Student: The target is a DUF2507 domain-containing protein from Carnobacterium: MTKQKTTIDLNIFEENSPLLGQTLLRDVLIPNLLGNETNEILYWAGKELARQYPLSCIEDTILFFEKASFGTLVLSKHSDHNIIYRLIGAHVEKRIKNVESVSFNLEAGFLAEQIQQQEMKYTEAFFEIDTRKRTVTITLKQDTKDLEPIEQANPFFTLTRKDDLLDK

The starting design is a 69-residue minibinder: GLEELRQRLKPYLVRLFAHMARTERGARSPEFQARIERLAGSVATNIIGKAADSPAALRAIDSFLRRVE

Structure prediction before any mutation:
């Protein structure tokens, strides 16, 4: 009874949805290749993705999440050593409902590295899933005392906003 | 063979995972390096196992490894 879907019901996606392909790659193919190590490796891969597309501010990071269909980030708490975001949205809910052992470590690693670069504070993250609400909490822990120098290998990437396109 | 490809793939994955994880707390410690080695071995075994009955996949892995070695 507690064993569940080992495959994703692809009929949960609308006709011609680009999210079907993302889900097949993220939630079927990558775990099939990486095996039991998927969750840990995705965290590091998320950080590397952020190093390739470093964003200058949290507003651009939230926009990137929308553009990449990672979901909507909503700030819940911000203190000196803790930042808590909720990650919500229809695709997030579908993944939680339909993917066994679903991972959001790509998002957590991406967000941790972006905030580390933006605030110049050592930052790590972890996620927790509320299966009842079908939401994710990403908790970021920050520390300024034991920093290695924070390196920024690439210049900040600029996202194009819809308002900029419409005015021009 | 398969074991030869696995033995060549593992060091590449060690380098890749270590690079991606370079900002982790304790990334330079022997314990963290041992963790990277274990994960790389596990993934190499899984990839080669999935490719084992596909000569085309094995040739692609061999070709890739020659380019990155």
């Amino acid at each position: 009874m507690t064993k569940q879907k080992t495959t994703i019901d692809l009929n949960i996606f609308e006709e011609n949805s680009p999210l079907l392909g993302q889900t097949l790659l993220r939630d079927v193919l990558i775990p099939n290749l990486l095996g039991n190590e998927t969750n840990e490796i995705l965290y590091w891969a998320g950080k590397e993705l952020a190093r390739q597309y470093p964003l200058s501010c949290i507003e651009d990071t939230i926009l990137f999440f929308e553009k990449a269909s990672f979901g909507t980030l909503v700030l819940s708490k911000h203190s000196d050593h803790n930042i808590i975001y909720r990650l919500i949205g229809a695709h997030v809910e579908k993944r939680i409902k339909n993917v066994e052992s679903v991972s959001f470590n790509l998002e957590a690693g991406f967000l941790a590295e972006q905030i580390q670069q933006q605030e110049m504070k050592y930052t790590e993250a972890f996620f927790e899933i509320d299966t009842r609400k079908r939401t994710v909490t990403i908790t970021l822990k920050q520390d300024t005392k034991d920093l290695e120098p924070i390196e920024q290998a690439n210049p900040f990437f600029t996202l194009t906003r819809k308002d900029d396109l419409l005015d021009k | 063979g398969l074991e030869e490809l696995r033995q060549r793939l593992k060091p590449y994955l060690v380098r890749l995972f270590a690079h991606m994880a370079r900002t982790e707390r304790g990334a330079r410690s022997p314990e963290f390096q041992a963790r990277i080695e274990r994960l790389a071995g596990s993934v190499a075994t899984n990839i080669i196992g999935k490719a084992a009955d596909s000569p085309a996949a094995l040739r692609a892995i061999d070709s890739f490894l020659r380019r990155v070695e």

Where do they meet?

Tutor: All the structures and binding effects here are computed, not measured. The site is largely helical, with the target's Trp44 and Ile41 forming a hydrophobic patch among charged residues. Binder Phe17, Met20 and Ala21 in helix 1, and Phe32, Ile36 and Leu39 in helix 2, gather around Trp44. The loop between those helices reaches target Lys47, Tyr122, Glu124 and Asp143, while the far part of helix 2 lies by target Asn32 and Leu33. Each step is compared with the reference, the best design so far.

Student: What does N46D do in the binder's helix 2?

Tutor: Predicted affinity decreases. Binder Asn46 hydrogen-bonds to the backbone of target Asn32 and Leu33, whereas the variant has no reliable binding pose. Aspartate cannot donate a hydrogen bond as the amide can, and its charge probably sits poorly beside backbone carbonyls.

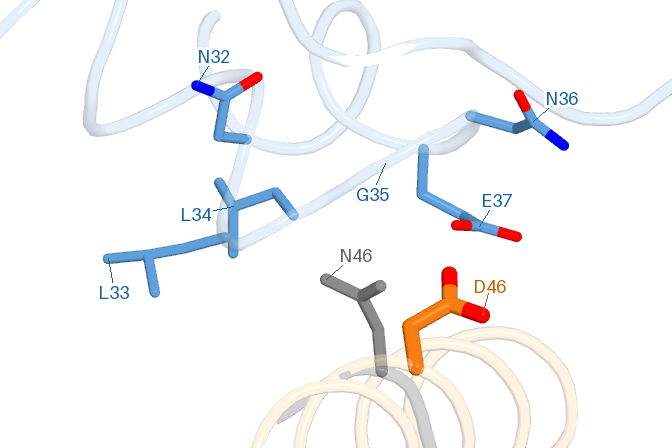
N46D beside target Asn32 and Leu33, with the old side chain in gray, the new one in orange and target residues in blue. In every panel, a dashed line is a polar contact in that particular model; the description keeps to bonds found in a majority of the models.

Student: And E24D, in the loop?

Tutor: It performs about like the reference in silico. Binder Glu24 rests against target Trp44 and forms a salt bridge with Lys47, but lies near the negative Glu124. Aspartate hydrogen-bonds to Trp44 and keeps both the bridge and the like-charge neighbour. Nearby, binder Thr23 gains contact with target Glu113, while binder His19 and Met20 let go of target Glu48, so the changes may cancel.

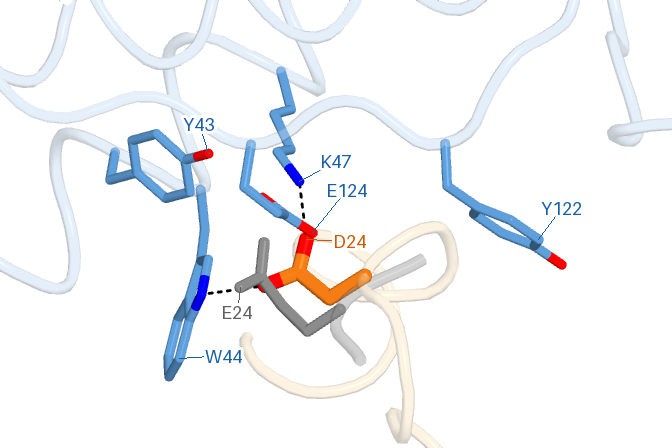
E24D with target Trp44, Lys47 and Glu124.

Student: What about N46R?

Tutor: Predicted affinity is essentially unchanged. Arginine still hydrogen-bonds to the backbone of target Asn32 and lies along Leu33, Leu34 and Gly35, though binder Ser42 and Val43 lose their packing against target Glu37. Together with N46D, this suggests that the position favors a hydrogen-bond donor.

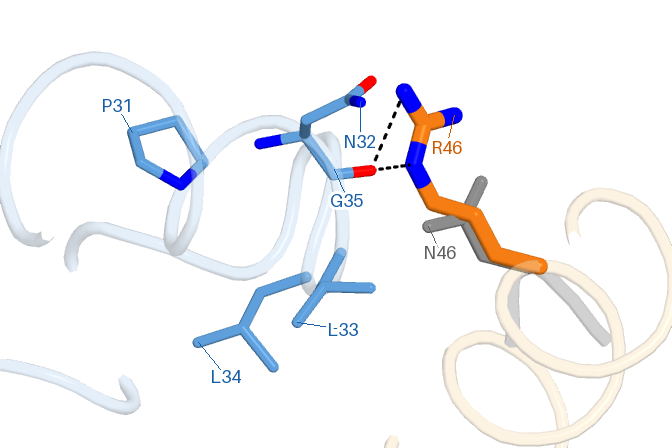
N46R with target Asn32, Leu33, Leu34 and Gly35.

Student: How does R28K fare?

Tutor: There is no clear predicted change. Arg28 in the binder's loop forms a salt bridge with target Glu148, and lysine finds no lasting partner. That bridge seems to contribute little.

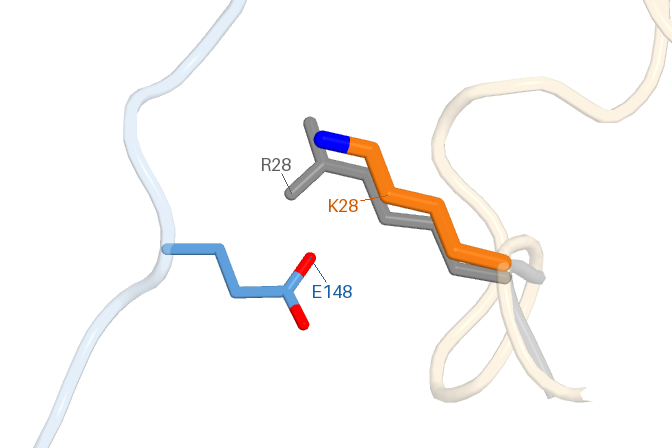
R28K with target Glu148.

Student: What happens with F17W in helix 1?

Tutor: It ties with the reference in silico. Either ring sits against target Ile41 and Trp44, so the patch appears to accept a larger aromatic without rewarding it.

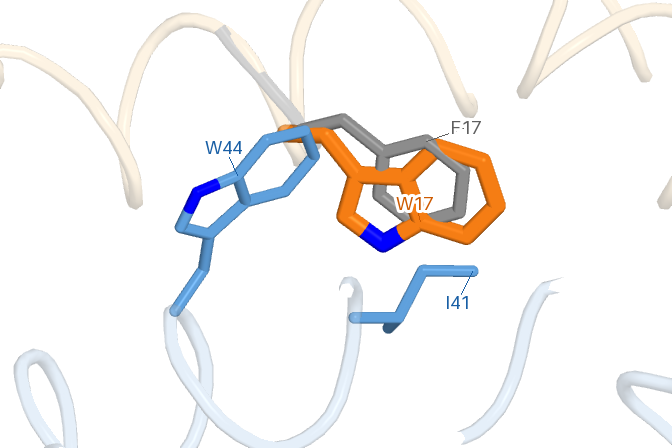
F17W with target Ile41 and Trp44.

Student: And F17K, R28L and R38I together?

Tutor: That is a large predicted loss, with no dependable pose. In the reference, binder Phe17 covers target Ile41 and Trp44, Arg28 pairs with target Glu148, and Arg38 has no stable contact. Putting a charge on the hydrophobic patch is a plausible cause, but this step cannot separate the mutations.

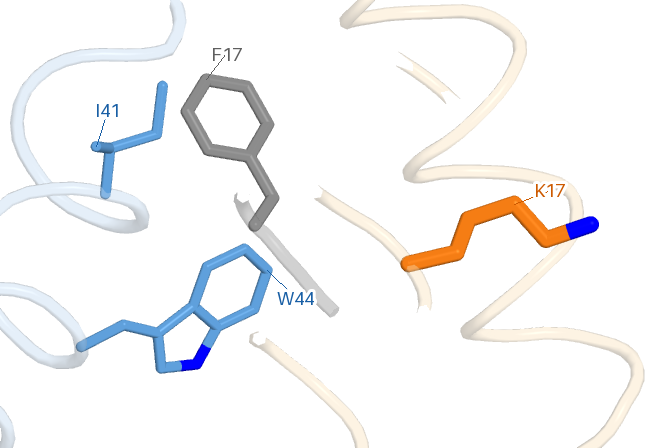
F17K, laid onto the earlier design's pose, with target Ile41 and Trp44.

Student: What does R25K do in the loop?

Tutor: Predicted affinity holds about level. Like arginine, lysine leans on target Tyr122 and pairs with Asp143, while its backbone hydrogen bond moves from Tyr122 to Glu124. Binder Thr23 gains contacts, and binder Met20 and Glu24 lose some packing. Either long, positive side chain seems to serve.

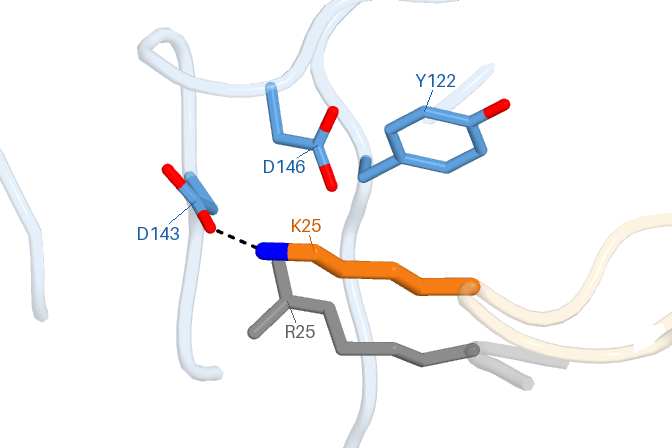
R25K with target Tyr122, Asp143 and Asp146.

Student: And the opposite exchange in helix 2, K50R?

Tutor: It makes no real difference in silico. Binder Lys50 lies against target Asn32, and arginine adds a hydrogen bond to that residue's backbone. An extra hydrogen bond need not help, perhaps because it only replaces one made with water.

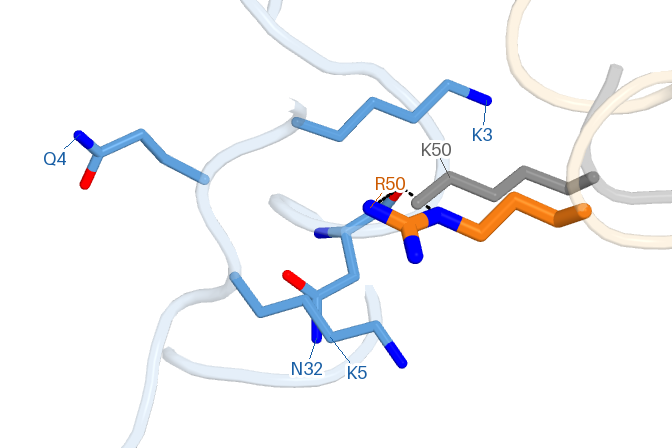
K50R with target Asn32, Lys3, Gln4 and Lys5.

Student: What about I47V?

Tutor: The prediction is about the same. Binder Ile47 in helix 2 only grazes target Leu33, as does valine, so trimming it changes little at the interface.

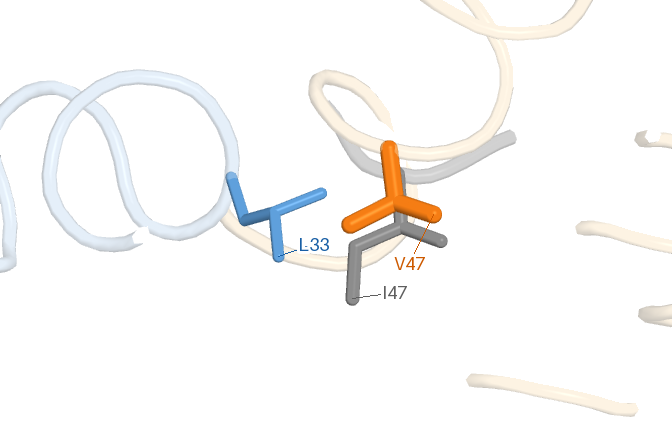
I47V with target Leu33.

Student: How does I36D compare?

Tutor: It underperforms in silico. Binder Ile36 in helix 2 presses against target Trp44, and the variant cannot be placed with confidence. Aspartate probably removes that nonpolar contact and brings a charge that is costly to shield from water.

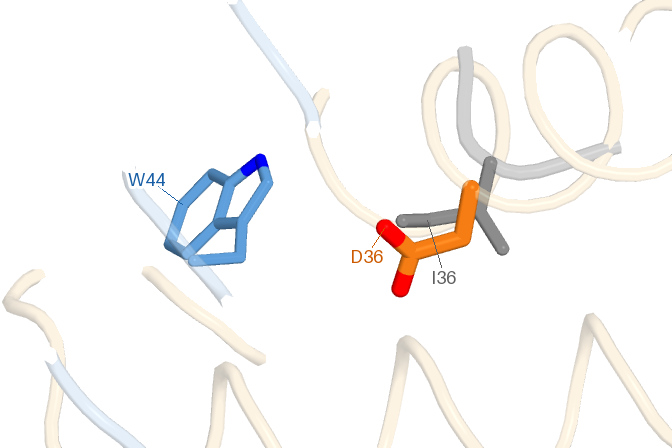
I36D with target Trp44.

Student: What comes of combining R38Q, L39F and V43K in helix 2?

Tutor: Predicted affinity decreases sharply, and the pose becomes uncertain. Binder Arg38 has no regular partner, but Leu39 fits against target Glu37, Glu40 and Trp44, and Val43 also meets Glu37. The bulkier phenylalanine or the long, charged lysine may disturb that fit, though neither can be blamed individually.

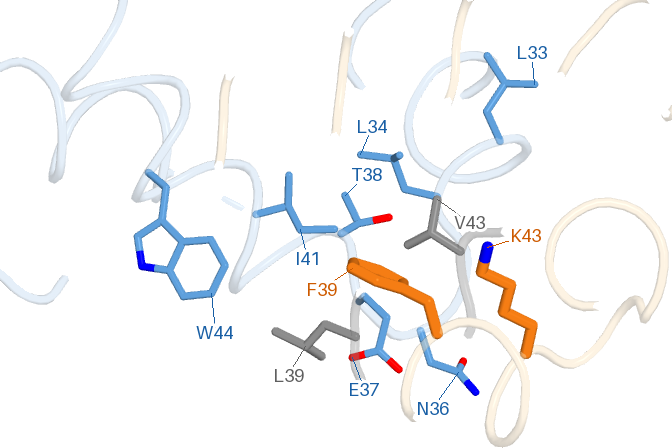
L39F and V43K, laid onto the earlier design's pose, with target Glu37, Ile41 and Trp44.

Student: And A21L, R22N and V43I?

Tutor: The combination underperforms by a wide margin in silico. In the reference, binder Ala21 touches target Trp44, Arg22 forms a salt bridge with target Glu48, and Val43 rests on target Glu37. Crowding at Trp44 or loss of the bridge could be responsible, but there is no trustworthy new pose to tell us.

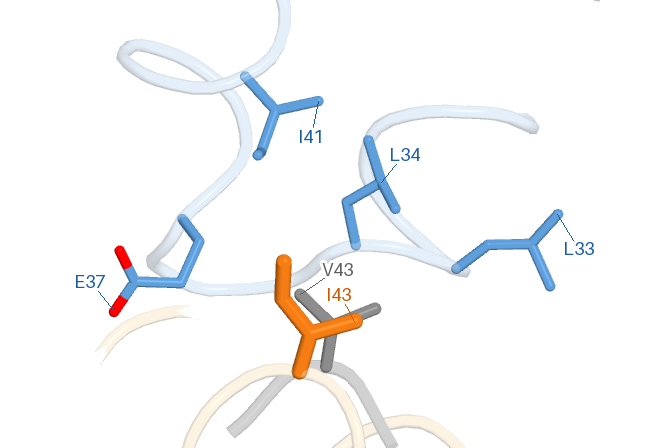
V43I with target Leu33, Leu34, Glu37 and Ile41.

Student: What does E24M do?

Tutor: It brings a large predicted gain and replaces the starting design as the reference. Binder Met24 gives up the salt bridge to target Lys47 and the contact with Trp44, and instead nestles against target Tyr43, Lys47 and Glu124. Binder His19 and Thr23 add contacts with target Arg51, and Thr23 hydrogen-bonds to target Glu113. Both glutamate and aspartate put a negative charge near Glu124, so the likely benefit is exchanging that repulsion for flexible, nonpolar packing.

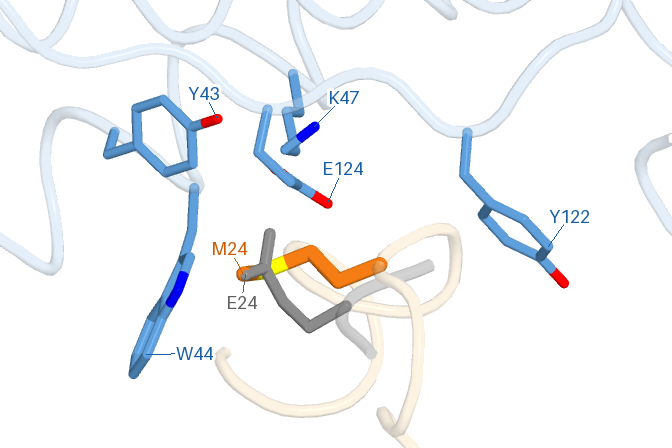
E24M with target Tyr43, Trp44, Lys47 and Glu124.

Student: With Met24 in place, what about L39I?

Tutor: Predicted affinity increases, and this mutation is carried forward too. Isoleucine keeps leucine's contacts with target Glu37, Glu40 and Trp44 and also reaches Ile41, although binder Met20 slips off target Glu48. The side chains are the same size, so the different branching probably fits the hydrophobic patch better.

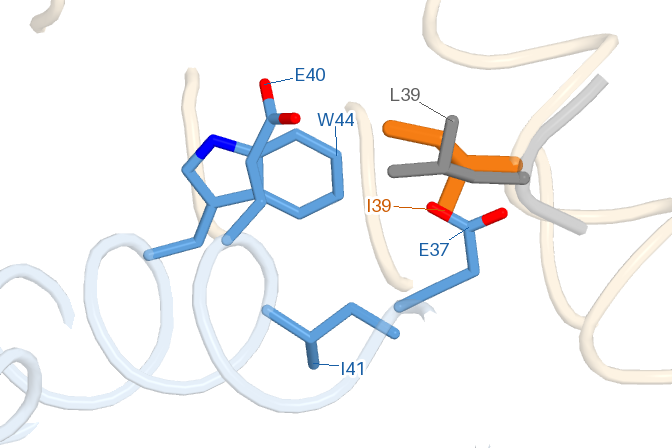
L39I with target Glu37, Glu40, Ile41 and Trp44.

Student: How do F17N, A21G and R28Q fare together?

Tutor: They give a large predicted loss and no convincing pose. Binder Phe17 and Ala21 help enclose target Trp44 in the reference, while Arg28 touches target Glu148. Asparagine and glycine offer less nonpolar surface, and glycine may loosen helix 1, but their separate effects are unknown.

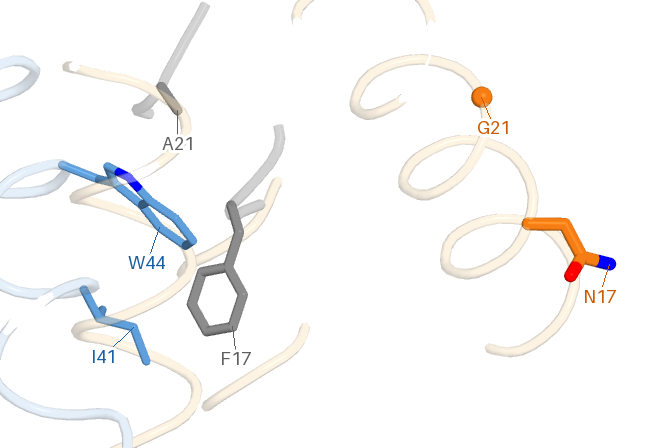
F17N and A21G, laid onto the earlier design's pose, with target Ile41 and Trp44.

Student: And T23V, S29T and F32S?

Tutor: Predicted affinity decreases steeply. Binder Thr23 hydrogen-bonds to target Arg51 and Glu113, Phe32 lies against target Trp44, and Ser29 has no persistent contact. The variant's placement is unreliable. Valine lacks threonine's hydroxyl and serine lacks phenylalanine's ring, so either loss, or both, could matter.

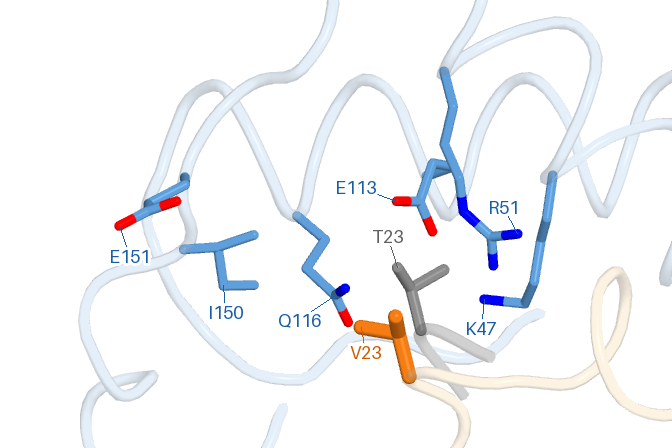
T23V with target Arg51, Glu113 and Gln116.

Student: What does R25K do on the current reference?

Tutor: It again comes out about even in silico. Lysine retains the packing with target Tyr122 and the salt bridge to Asp143, but loses arginine's packing against Asp143 and the backbone hydrogen bond to Glu124. The reference keeps Arg25.

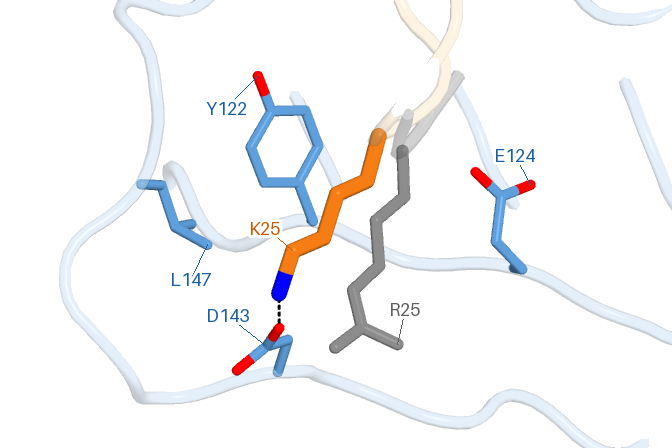
R25K with target Tyr122, Glu124 and Asp143.

Student: And R25T?

Tutor: This one underperforms in silico. Threonine touches and hydrogen-bonds to target Glu124, but no longer reaches Tyr122 or Asp143. Since arginine and lysine both do, length and positive charge seem to be worth more here than the new hydrogen bond.

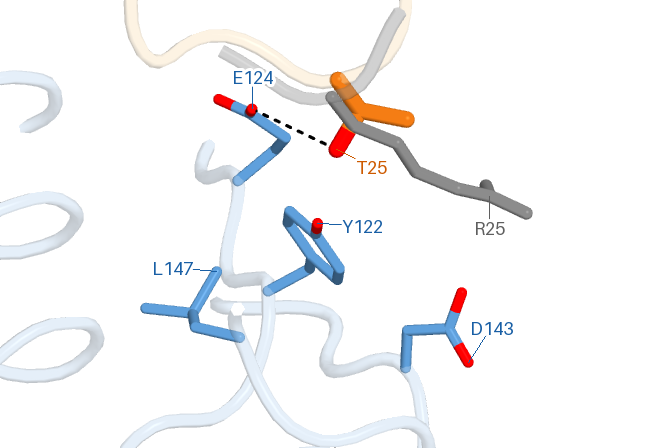
R25T with target Tyr122, Glu124 and Asp143.

Student: What about H19R, R25K and N46R together?

Tutor: The combination outperforms the reference in silico and takes its place. Binder Arg19 keeps histidine's backbone hydrogen bond to target Arg51 and adds a salt bridge to target Glu48, which binder Met20 touches again. Binder Lys25 stays on target Tyr122 and pairs with Asp146 as well as Asp143. Binder Arg46 holds the backbone of target Asn32, trading the hydrogen bond to Leu33 for packing against Leu34 and Gly35. R25K and N46R are each neutral in earlier steps, which makes H19R a tempting explanation, but it is never tested alone and the mutations may cooperate.

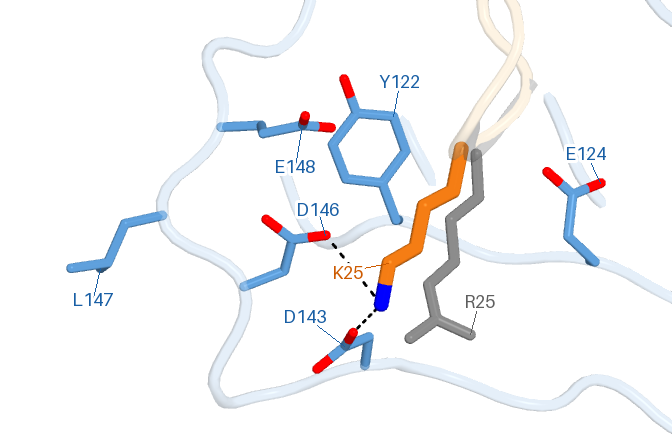
R25K with target Tyr122, Glu124, Asp143 and Asp146.

Student: Which design is best overall?

Tutor: That one, carrying H19R, E24M, R25K, L39I and N46R. It far outperforms the starting design in silico, and its interface is predicted with confidence. Its sequence is: GLEELRQRLKPYLVRLFARMARTMKGARSPEFQARIERIAGSVATRIIGKAADSPAALRAIDSFLRRVE

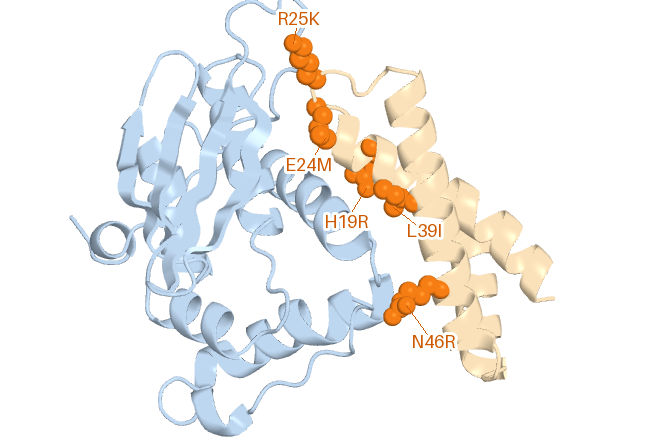
The final complex, with the target in pale blue, the binder in pale orange and the side chains that differ from the start as orange spheres.

Student: So what does this target want from a binder?

Tutor: The predictions favor a close nonpolar fit around target Trp44 and Ile41, supplied by an aromatic at binder position 17 along with Met20, Ala21, Phe32, Ile36 and Ile39. At 39, isoleucine does better than leucine. At binder position 24, they strongly favor methionine over an acidic residue beside target Glu124, even at the price of a salt bridge.

Around that core, they favor a long, positive side chain at binder position 25, facing target Tyr122 and Asp143, and a hydrogen-bond donor at 46, facing the backbone of target Asn32. The best design also pairs Arg19 and Arg22 with target Glu48 and uses Thr23 to link target Arg51 and Glu113, though no step isolates those contributions.

They argue against aspartate at binder positions 36 and 46 and a short side chain at 25. Stripping nonpolar surface from around target Trp44, or adding bulk at binder positions 21 and 39, also looks risky, although that evidence comes from combined mutations.